# Side-chain changes in a minibinder against a MerR family regulator

The binder covered a patch on a MerR family DNA-binding transcriptional regulator, formed by the N-terminal loop and nearby helical segments. Methionines and aromatic rings gave this surface a nonpolar character, and acidic and basic side chains lay among them.

Target sequence: MSYTISEVAKMMGIKPSALRYYDKEDLLPDVKRVNGIRIFEDKDFGWLRVLSCLKNTGMPISKIKKYVQLAQLGDESLEERYELIKEQRENVQKQIDQLNYYMQELDYKDWYYQTAIKYGSEEVVKSKIHYASMEPDKIPKLDDELEVTKH

Starting minibinder, 92 residues: GLEEAKERLRRIFEKVKTPDDLEKVDLSEAIAAINQDPDLRDKAIEEAAKLLKEKIGVGKDDEEKIKAIRAFLFSVANQIGNERAMDAALKI

Predicted structure:
């Protein structure tokens, strides 16, 4: 069965501009043109998934092109293709670790705003935090945060 | 099991009569039904296709109706991220 760029984009949940980019950069060597129009077939979806994964995880275009060229060589390039994938897995792990670090700041802000909403005041929260002793990525302990004396 | 997934799919597709009705289907419920047994996702896609072909009335040479069902089930399988389920959708 055959598909247009618009149909493939919808089926894969990606922008049509991403497919046009793949075409422009010669990442679609086996996708046909019929009367100047790209026509995708069922066999093309596996390749598109790989390209989308590599691009969206930040693999440089030069390495994506190398991966495409190696894939065309068949089994003789298996080890080289594996090394590119292994490197990309490591890069993705670094991205995961960095996002986990940023999540600590958001966890603090989540606590901060929930507390400020509870008291109706940011100033009340700020007065209870000893900023000089606090790491930016840690949620402070609120032991002894008893508000019965405030009227 | 596959029989429980088929029953859920029957309920999910109950109001489907035309290819356009596929846009009204609760996608998260369809994903959950197909994803119910990780080992049977491809078979669940096949059963979903049979149900939708019956509900929509797909005849011989009904390429546009088959394409709509395939596109819908492929989008479900793609959101699951399962290659076997996506391949099953493309064989519809």
């Amino acid at each position: 069965m055959s598909y247009t760029i618009s149909e493939v984009a919808k089926m894969m949940g990606i922008k049509p501009s991403a497919l046009r980019y793949y075409d422009k950069e010669d990442l679609l060597p086996d996708v046909k043109r019929v009367n100047g129009i790209r026509i995708f077939e069922d066999k093309d979806f596996g390749w598109l998934r790989v390209l989308s994964c590599l691009k969206n995880t930040g693999m440089p275009i030069s390495k994506i092109k190398k991966y495409v060229q190696l894939a065309q060589l068949g089994d003789e390039s298996l080890e080289e293709r594996y090394e590119l994938i292994k490197e990309q897995r490591e890069n993705v792990q670094k991205q995961i670790d960095q996002l986990n670090y940023y999540m600590q700041e958001l966890d603090y802000k989540d606590w901060y705003y929930q507390t400020a909403i509870k008291y109706g005041s940011e100033e009340v929260v700020k007065s209870k935090i000893h900023y000089a002793s606090m790491e930016p990525d840690k949620i402070p302990k609120l032991d002894d945060e008893l508000e019965v004396t405030k009227h | 099991g596959l029989e429980e997934a088929k029953e859920r799919l029957r309920r999910i597709f109950e109001k489907v009569k035309t290819p356009d009705d596929l846009e009204k289907v609760d996608l998260s419920e369809a994903i959950a039904a197909i994803n119910q047994d990780p080992d049977l996702r491809d078979k669940a896609i096949e059963e979903a296709a049979k149900l939708l072909k019956e509900k929509i009335g797909v005849g011989k040479d009904d390429e546009e109706k088959i394409k709509a069902i395939r596109a819908f089930l492929f989008s479900v399988a793609n959101q699951i991220g399962n290659e076997r389920a996506m391949d099953a959708a493309l064989k519809i």

In the starting model, binder helix 5 supplied Lys67, Arg70, Ala71, Phe74 and Asn78 to the interface, helix 6 supplied Met86 and Leu90, and helix 2 supplied Glu23. Each candidate was made from the best design so far, called the baseline, and compared with it. All structures and outcomes here are predictions, with no affinity measurements behind them.

## 1. Lys67Glu

Lys67Glu ranked far worse than the baseline. Binder Lys67 had rested against target Met1 and Tyr3, hydrogen-bonded to the backbone of Ser2 and formed a salt bridge with Glu7. The candidate could not be placed reliably on the target, plausibly because glutamate would repel Glu7 and cannot donate a hydrogen bond.

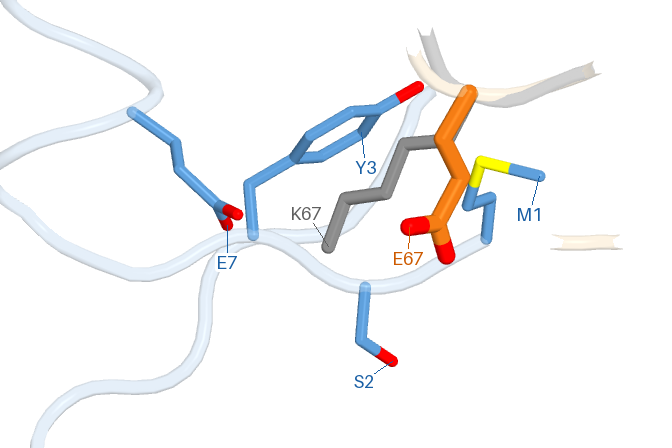
Lys67Glu overlaid on the baseline pose near target Met1, Ser2, Tyr3 and Glu7, with the old side chain gray, the new one orange and target residues blue. Only one of the repeated predictions is pictured each time, with dashes for its possible hydrogen bonds; the discussion ignores those that don't recur across predictions.

## 2. Arg70Asn + Leu90Met

With Arg70Asn + Leu90Met, the design was far inferior by the score. Binder Arg70 had touched target Met1, hydrogen-bonded to Tyr3 and paired with Asp42, while binder Leu90 lay against target Asp42 and Phe45. No dependable binding geometry emerged. A short, neutral asparagine would give up the salt bridge, although its effect could not be separated from that of the methionine.

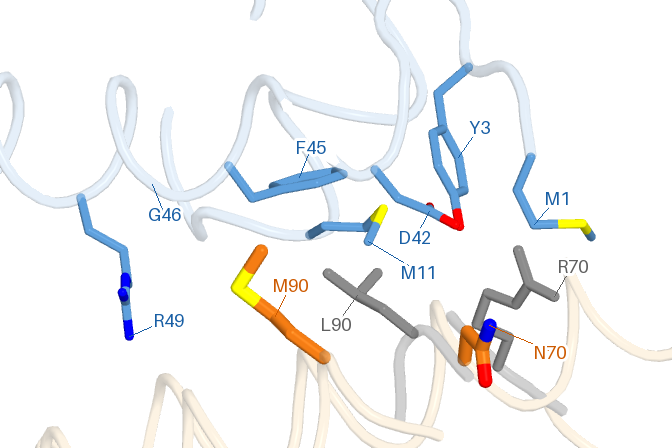
Arg70Asn + Leu90Met, with target residues including Met1, Tyr3, Asp42 and Phe45.

## 3. Lys67Asn + Ala71Leu

Lys67Asn + Ala71Leu was predicted to bind far worse. The first change removed the charge facing target Glu7, and the second enlarged a small helix 5 residue that had touched target Met11. The binder's position became uncertain, so lost charge pairing, crowding or both may have been responsible.

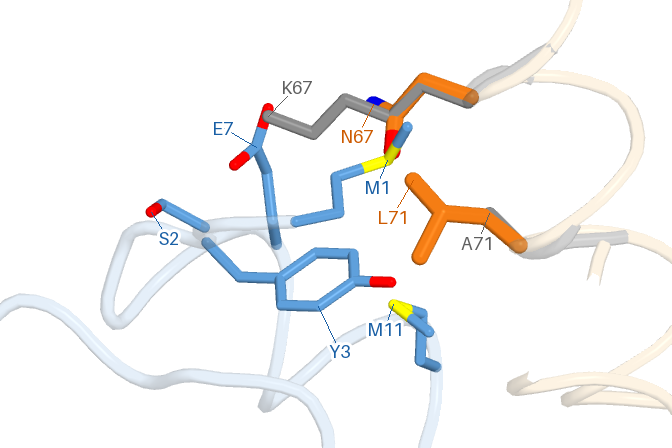
Lys67Asn + Ala71Leu overlaid on the baseline pose near target Met1, Tyr3, Glu7 and Met11.

## 4. Phe74Ile

The single change Phe74Ile ranked worse. The ring of binder Phe74 had packed against both Met11 and Phe45 of the target, and the candidate lacked a well-defined placement. Isoleucine is also hydrophobic, but it is shorter and branches near the backbone, which suggested that reach and shape mattered here.

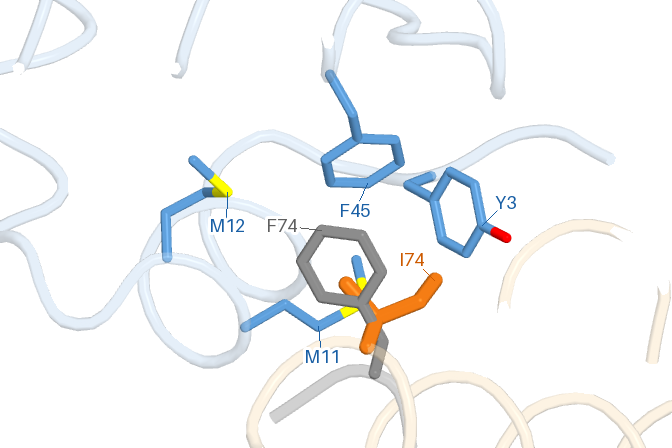
Phe74Ile beside target Tyr3, Met11, Met12 and Phe45.

## 5. Asp42Glu + Asn78Phe

Asp42Glu + Asn78Phe was expected to reduce affinity. The binder's own residue 42, in helix 4, had no stable contact with the target before or after. At binder position 78, a hydrogen bond to the backbone of target Met12 gave way to packing against Met12, Leu48, Arg49 and Ser52. The broader contact did not explain the decline, which could have come from either change.

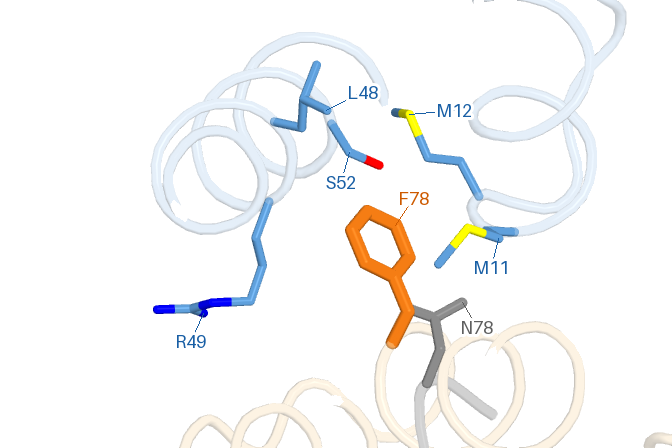
Asn78Phe beside target Met12, Leu48, Arg49 and Ser52.

## 6. Glu23Arg + Leu90Glu

After Glu23Arg + Leu90Glu, the modelled interface deteriorated sharply. Binder Glu23 had formed a salt bridge with target Lys10, and binder Leu90 had adjoined target Asp42 and Phe45. No reliable complex was obtained. In the old arrangement, each change would have brought like charges together, with arginine near Lys10 and glutamate near Asp42.

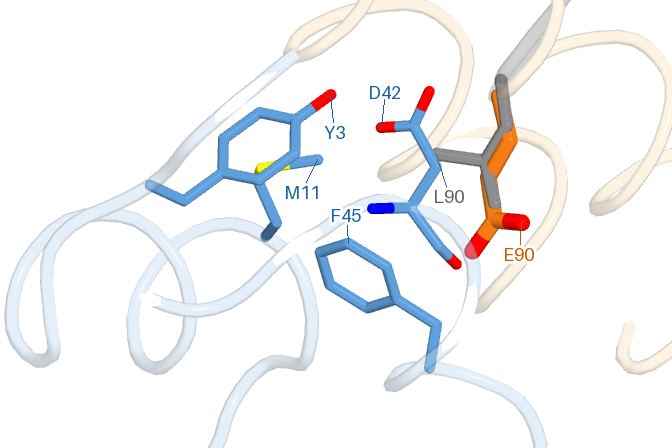
Leu90Glu overlaid on the baseline pose near target Tyr3, Met11, Asp42 and Phe45.

## 7. Lys67Arg + Leu90Arg

The candidate carrying Lys67Arg + Leu90Arg ranked far worse. It kept a positive charge for target Glu7, yet its placement was uncertain. The bulkier arginine might have fitted poorly by the target's N-terminal loop, or a charge at binder position 90 might have disrupted packing against target Phe45.

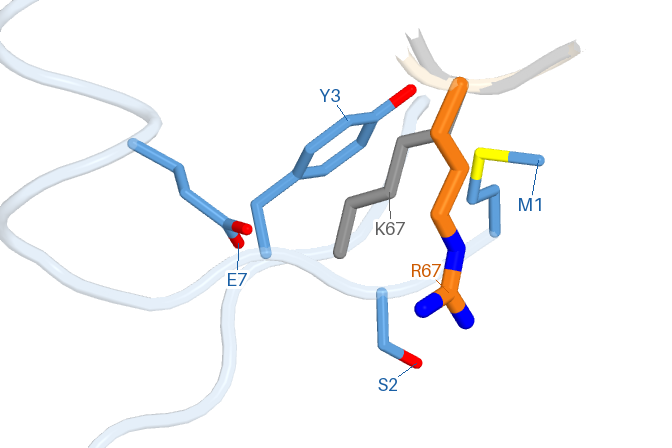
Lys67Arg overlaid on the baseline pose near target Met1, Ser2, Tyr3 and Glu7.

## 8. Lys67Arg

Lys67Arg alone was about level with the baseline by the score and was not retained. Arginine preserved the interactions with target Met1, Ser2 and Glu7 but no longer lay against Tyr3. Nearby, binder Arg70 gained packing with target Tyr3 and lost its salt bridge to Asp42. This tolerance pointed to Leu90Arg as the likely main liability in the previous candidate.

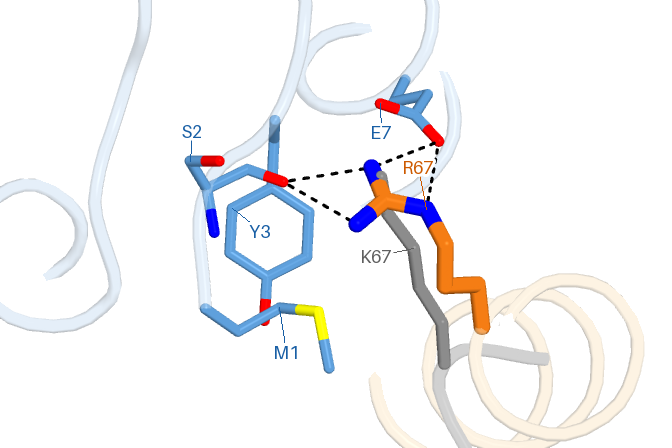
Lys67Arg beside target Met1, Ser2, Tyr3 and Glu7.

## 9. Lys67Leu + Leu90Ile

Lys67Leu + Leu90Ile was expected to reduce affinity greatly. Leucine could offer neither the hydrogen bond to target Ser2 nor the salt bridge to Glu7, and the model settled on no clear binding mode. Isoleucine kept binder position 90 nonpolar, but its different branching may also have contributed.

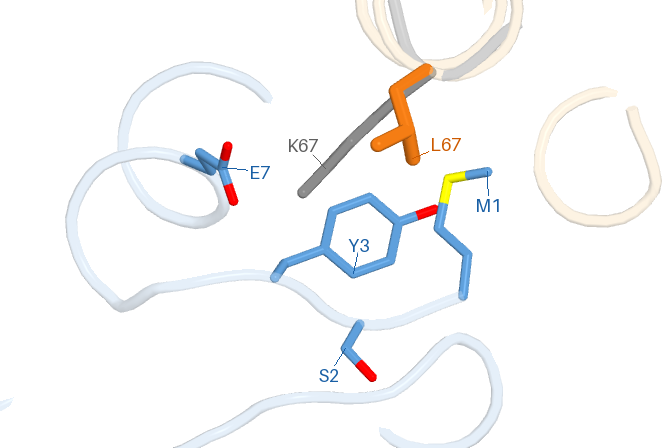
Lys67Leu overlaid on the baseline pose near target Met1, Ser2, Tyr3 and Glu7.

## 10. Lys67Ser + Glu83Ile

The pair Lys67Ser + Glu83Ile was far inferior by the score. Serine lacks the length and charge with which lysine had reached target Glu7, whereas binder Glu83, in helix 6, had only grazed target Arg49. The loss of lysine therefore seemed the likelier cause, although the resulting geometry was too uncertain to interpret.

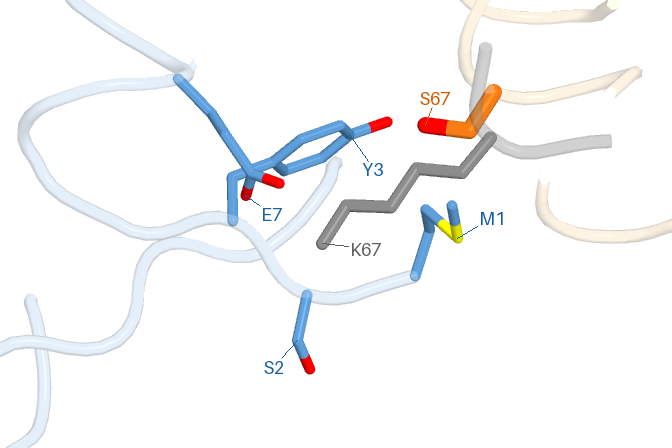
Lys67Ser beside target Met1, Ser2, Tyr3 and Glu7.

## 11. Phe72Glu + Asn78Phe

With Phe72Glu + Asn78Phe, the design was predicted to bind worse. Binder position 72 made no lasting target contact in either form, and Phe78 lay against target Met12, Arg49 and Ser52. Salt bridges disappeared elsewhere, from binder Glu23 to target Lys10 and from binder Arg70 to target Asp42. Glutamate at 72 may have disturbed the binder's own packing, but neither change was tested alone.

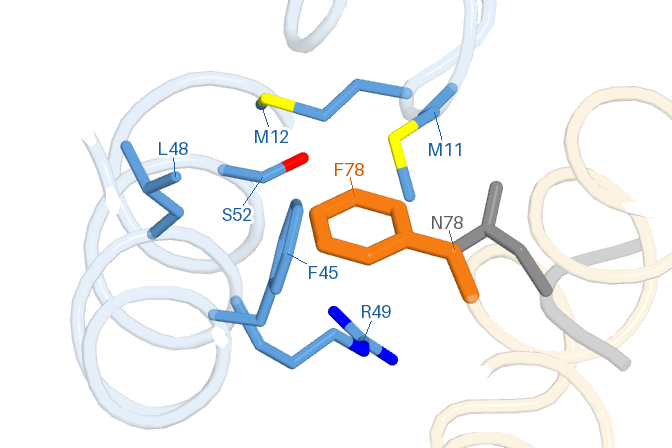
Asn78Phe, with target residues including Met12, Arg49 and Ser52.

## 12. Glu23Asp

Glu23Asp ranked better and became the baseline. Aspartate, shorter by one methylene group, kept the salt bridge from helix 2 to target Lys10, and binder Ser75 came into contact with target Met11. The shorter acid may have let the binder settle more closely while preserving the charge pair.

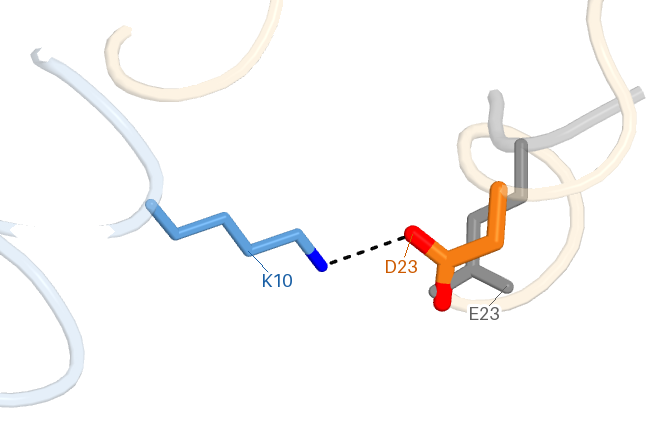
Glu23Asp beside target Lys10.

## 13. Arg70Lys + Ala71Ile

After Arg70Lys + Ala71Ile, the modelled interface improved, and both changes were carried forward alongside Asp23. Lys70 maintained the interactions with target Met1, Tyr3 and Asp42 and added packing against Tyr3. Where alanine had reached only target Met11, Ile71 also met Tyr3, Glu7 and Lys10. Binder Asp87 gained a salt bridge with target Arg49.

Isoleucine appeared to fill space that alanine had left open, though the gain could not be assigned to either change alone. Its fit also suggested that size at position 71 was not in itself the problem in Lys67Asn + Ala71Leu.

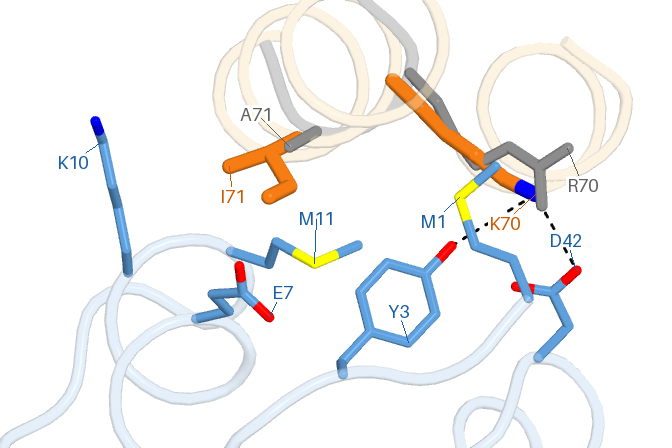
Arg70Lys + Ala71Ile beside target Met1, Tyr3, Glu7, Lys10, Met11 and Asp42.

## 14. Asp87Tyr + Leu90Arg

Asp87Tyr + Leu90Arg was predicted to bind far worse than the new baseline. Tyrosine gave up the salt bridge to target Arg49 and found no stable contact in its place. Arginine lost the leucine's packing against target Phe45 and merely brushed Asp42, despite their opposite charges. Both changes thus removed helix 6 contacts, which probably accounted for the decline.

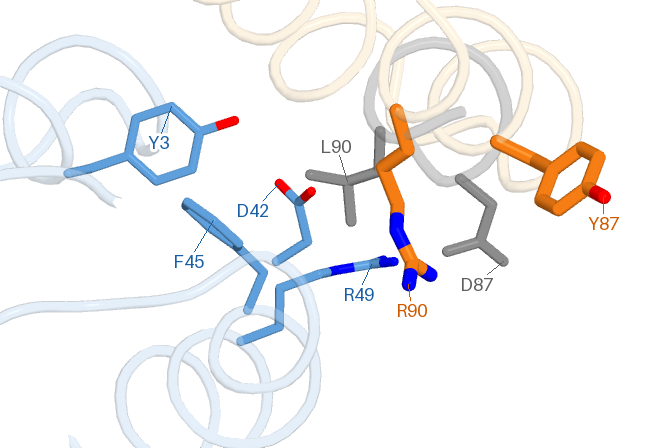
Asp87Tyr + Leu90Arg beside target Tyr3, Asp42, Phe45 and Arg49.

## 15. Lys67Glu + Lys70Gln

For Lys67Glu + Lys70Gln, a large reduction in affinity was expected. The two binder lysines had paired with target Glu7 and Asp42, respectively, and hydrogen-bonded to the N-terminal loop. With one charge reversed and the other removed, no trustworthy placement remained, consistent with a need for positive groups opposite these acids.

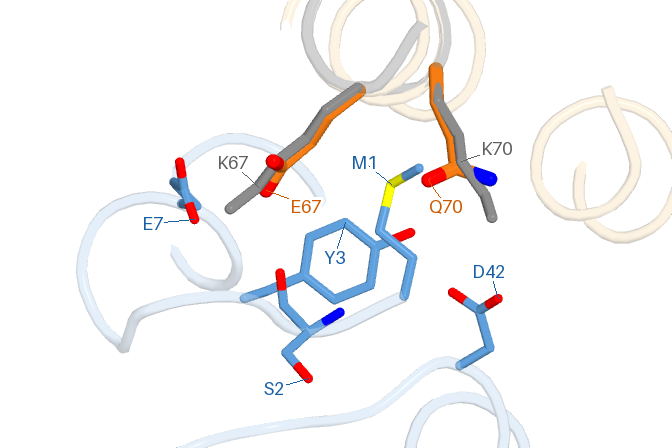
Lys67Glu + Lys70Gln overlaid on the baseline pose near target Met1, Ser2, Tyr3, Glu7 and Asp42.

## 16. Phe74Leu

Phe74Leu ranked far worse. In this baseline the ring had touched target Met11, Met12 and Phe45, and leucine kept only Met11 and Phe45. Binder Lys70, Ile71 and Asn78 also lost packing against target Tyr3, Lys10 and Met12, respectively. Together with Phe74Ile, this suggested that the aromatic ring seated helix 5 in a way that smaller aliphatic side chains could not.

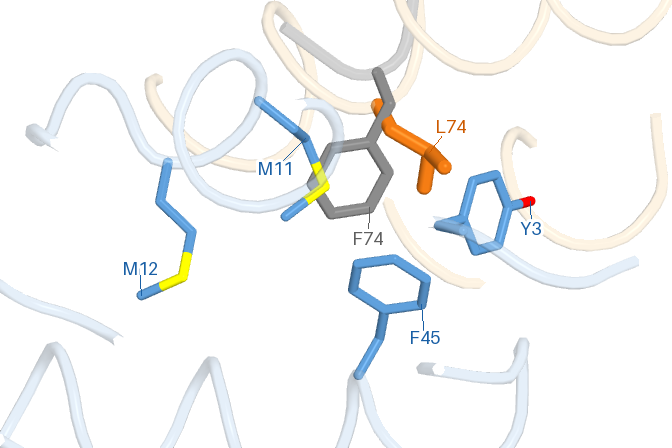
Phe74Leu beside target Tyr3, Met11, Met12 and Phe45.

## 17. Asn78Phe + Met86Gln

The pair Asn78Phe + Met86Gln was superior by the score and entered the baseline. Phe78 stayed against target Met12 but gave up the backbone hydrogen bond. Gln86 kept the methionine's packing against target Arg49 and added a hydrogen bond, for which an amide oxygen is well suited. Packing was lost between binder Lys70 and target Tyr3, and between binder Phe74 and target Met12.

Because Asn78Phe had appeared in two inferior candidates, glutamine was a plausible source of the gain. However, those candidates had different partner changes and an earlier baseline, so the contribution of each residue remained unresolved.

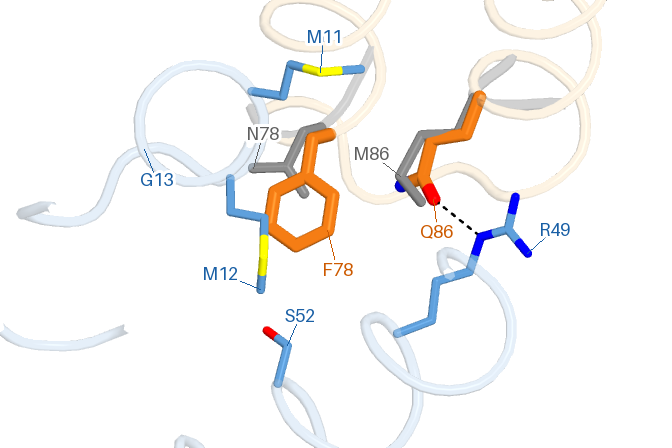
Asn78Phe + Met86Gln, with target residues including Met12, Arg49 and Ser52.

## 18. Ser75Ala + Glu83Pro

Ser75Ala + Glu83Pro left the ranking essentially unchanged, and the baseline was kept. Alanine touched target Met11 as serine had. Binder Glu83, which by now both packed against target Arg49 and formed a salt bridge with it, became a proline that scarcely reached it. That bridge may have been dispensable with binder Gln86 and Asp87 also engaging Arg49, or the two changes may have offset each other.

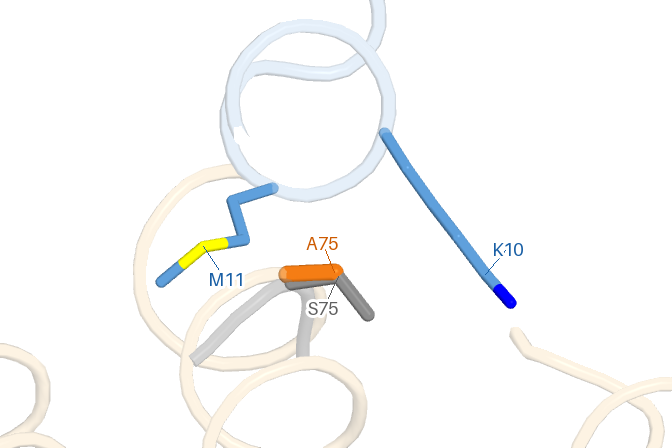
Ser75Ala beside target Lys10 and Met11.

## The final design and the target's preferences

The best design was candidate 17, which differed from the start by Glu23Asp + Arg70Lys + Ala71Ile + Asn78Phe + Met86Gln. It ranked far better than the starting design, and its interface was predicted with confidence.

Final sequence: GLEEAKERLRRIFEKVKTPDDLDKVDLSEAIAAINQDPDLRDKAIEEAAKLLKEKIGVGKDDEEKIKAIKIFLFSVAFQIGNERAQDAALKI

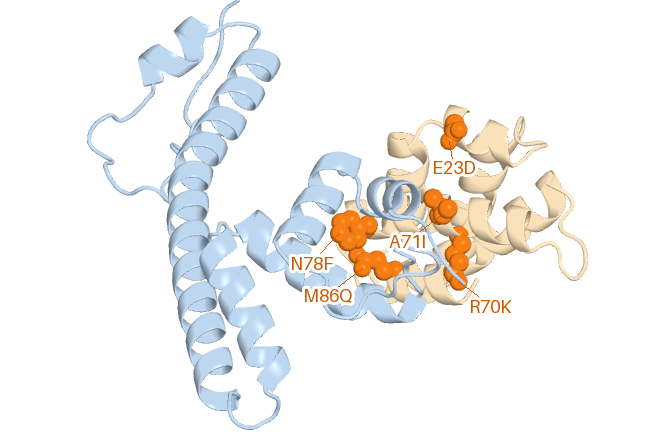
The whole final complex, with the target pale blue, the binder pale orange and the side chains that differ from the start as orange spheres.

The predictions favored long, positively charged side chains at binder positions 67 and 70, facing target Glu7, Asp42 and the N-terminal loop. Lysine or arginine was accommodated at each, whereas every candidate that removed either charge ranked far worse. Against the nonpolar surface around target Met11 and Phe45, they favored binder Phe74, with Ile71 (introduced together with Lys70) and Leu90 alongside. Every candidate that replaced Leu90 ranked far worse, although each also carried a second change.

Around this center, the predictions favored aspartate over glutamate at binder position 23, opposite target Lys10. The best design met target Arg49 with polar and acidic residues, notably Gln86 and Asp87, while Phe78 was favored only in combination with Gln86. Binder positions 75 and 83 appeared more permissive. By these predictions, the changes to avoid were neutral or acidic residues in place of the two lysines, smaller aliphatic residues at 74, and charged residues at 90.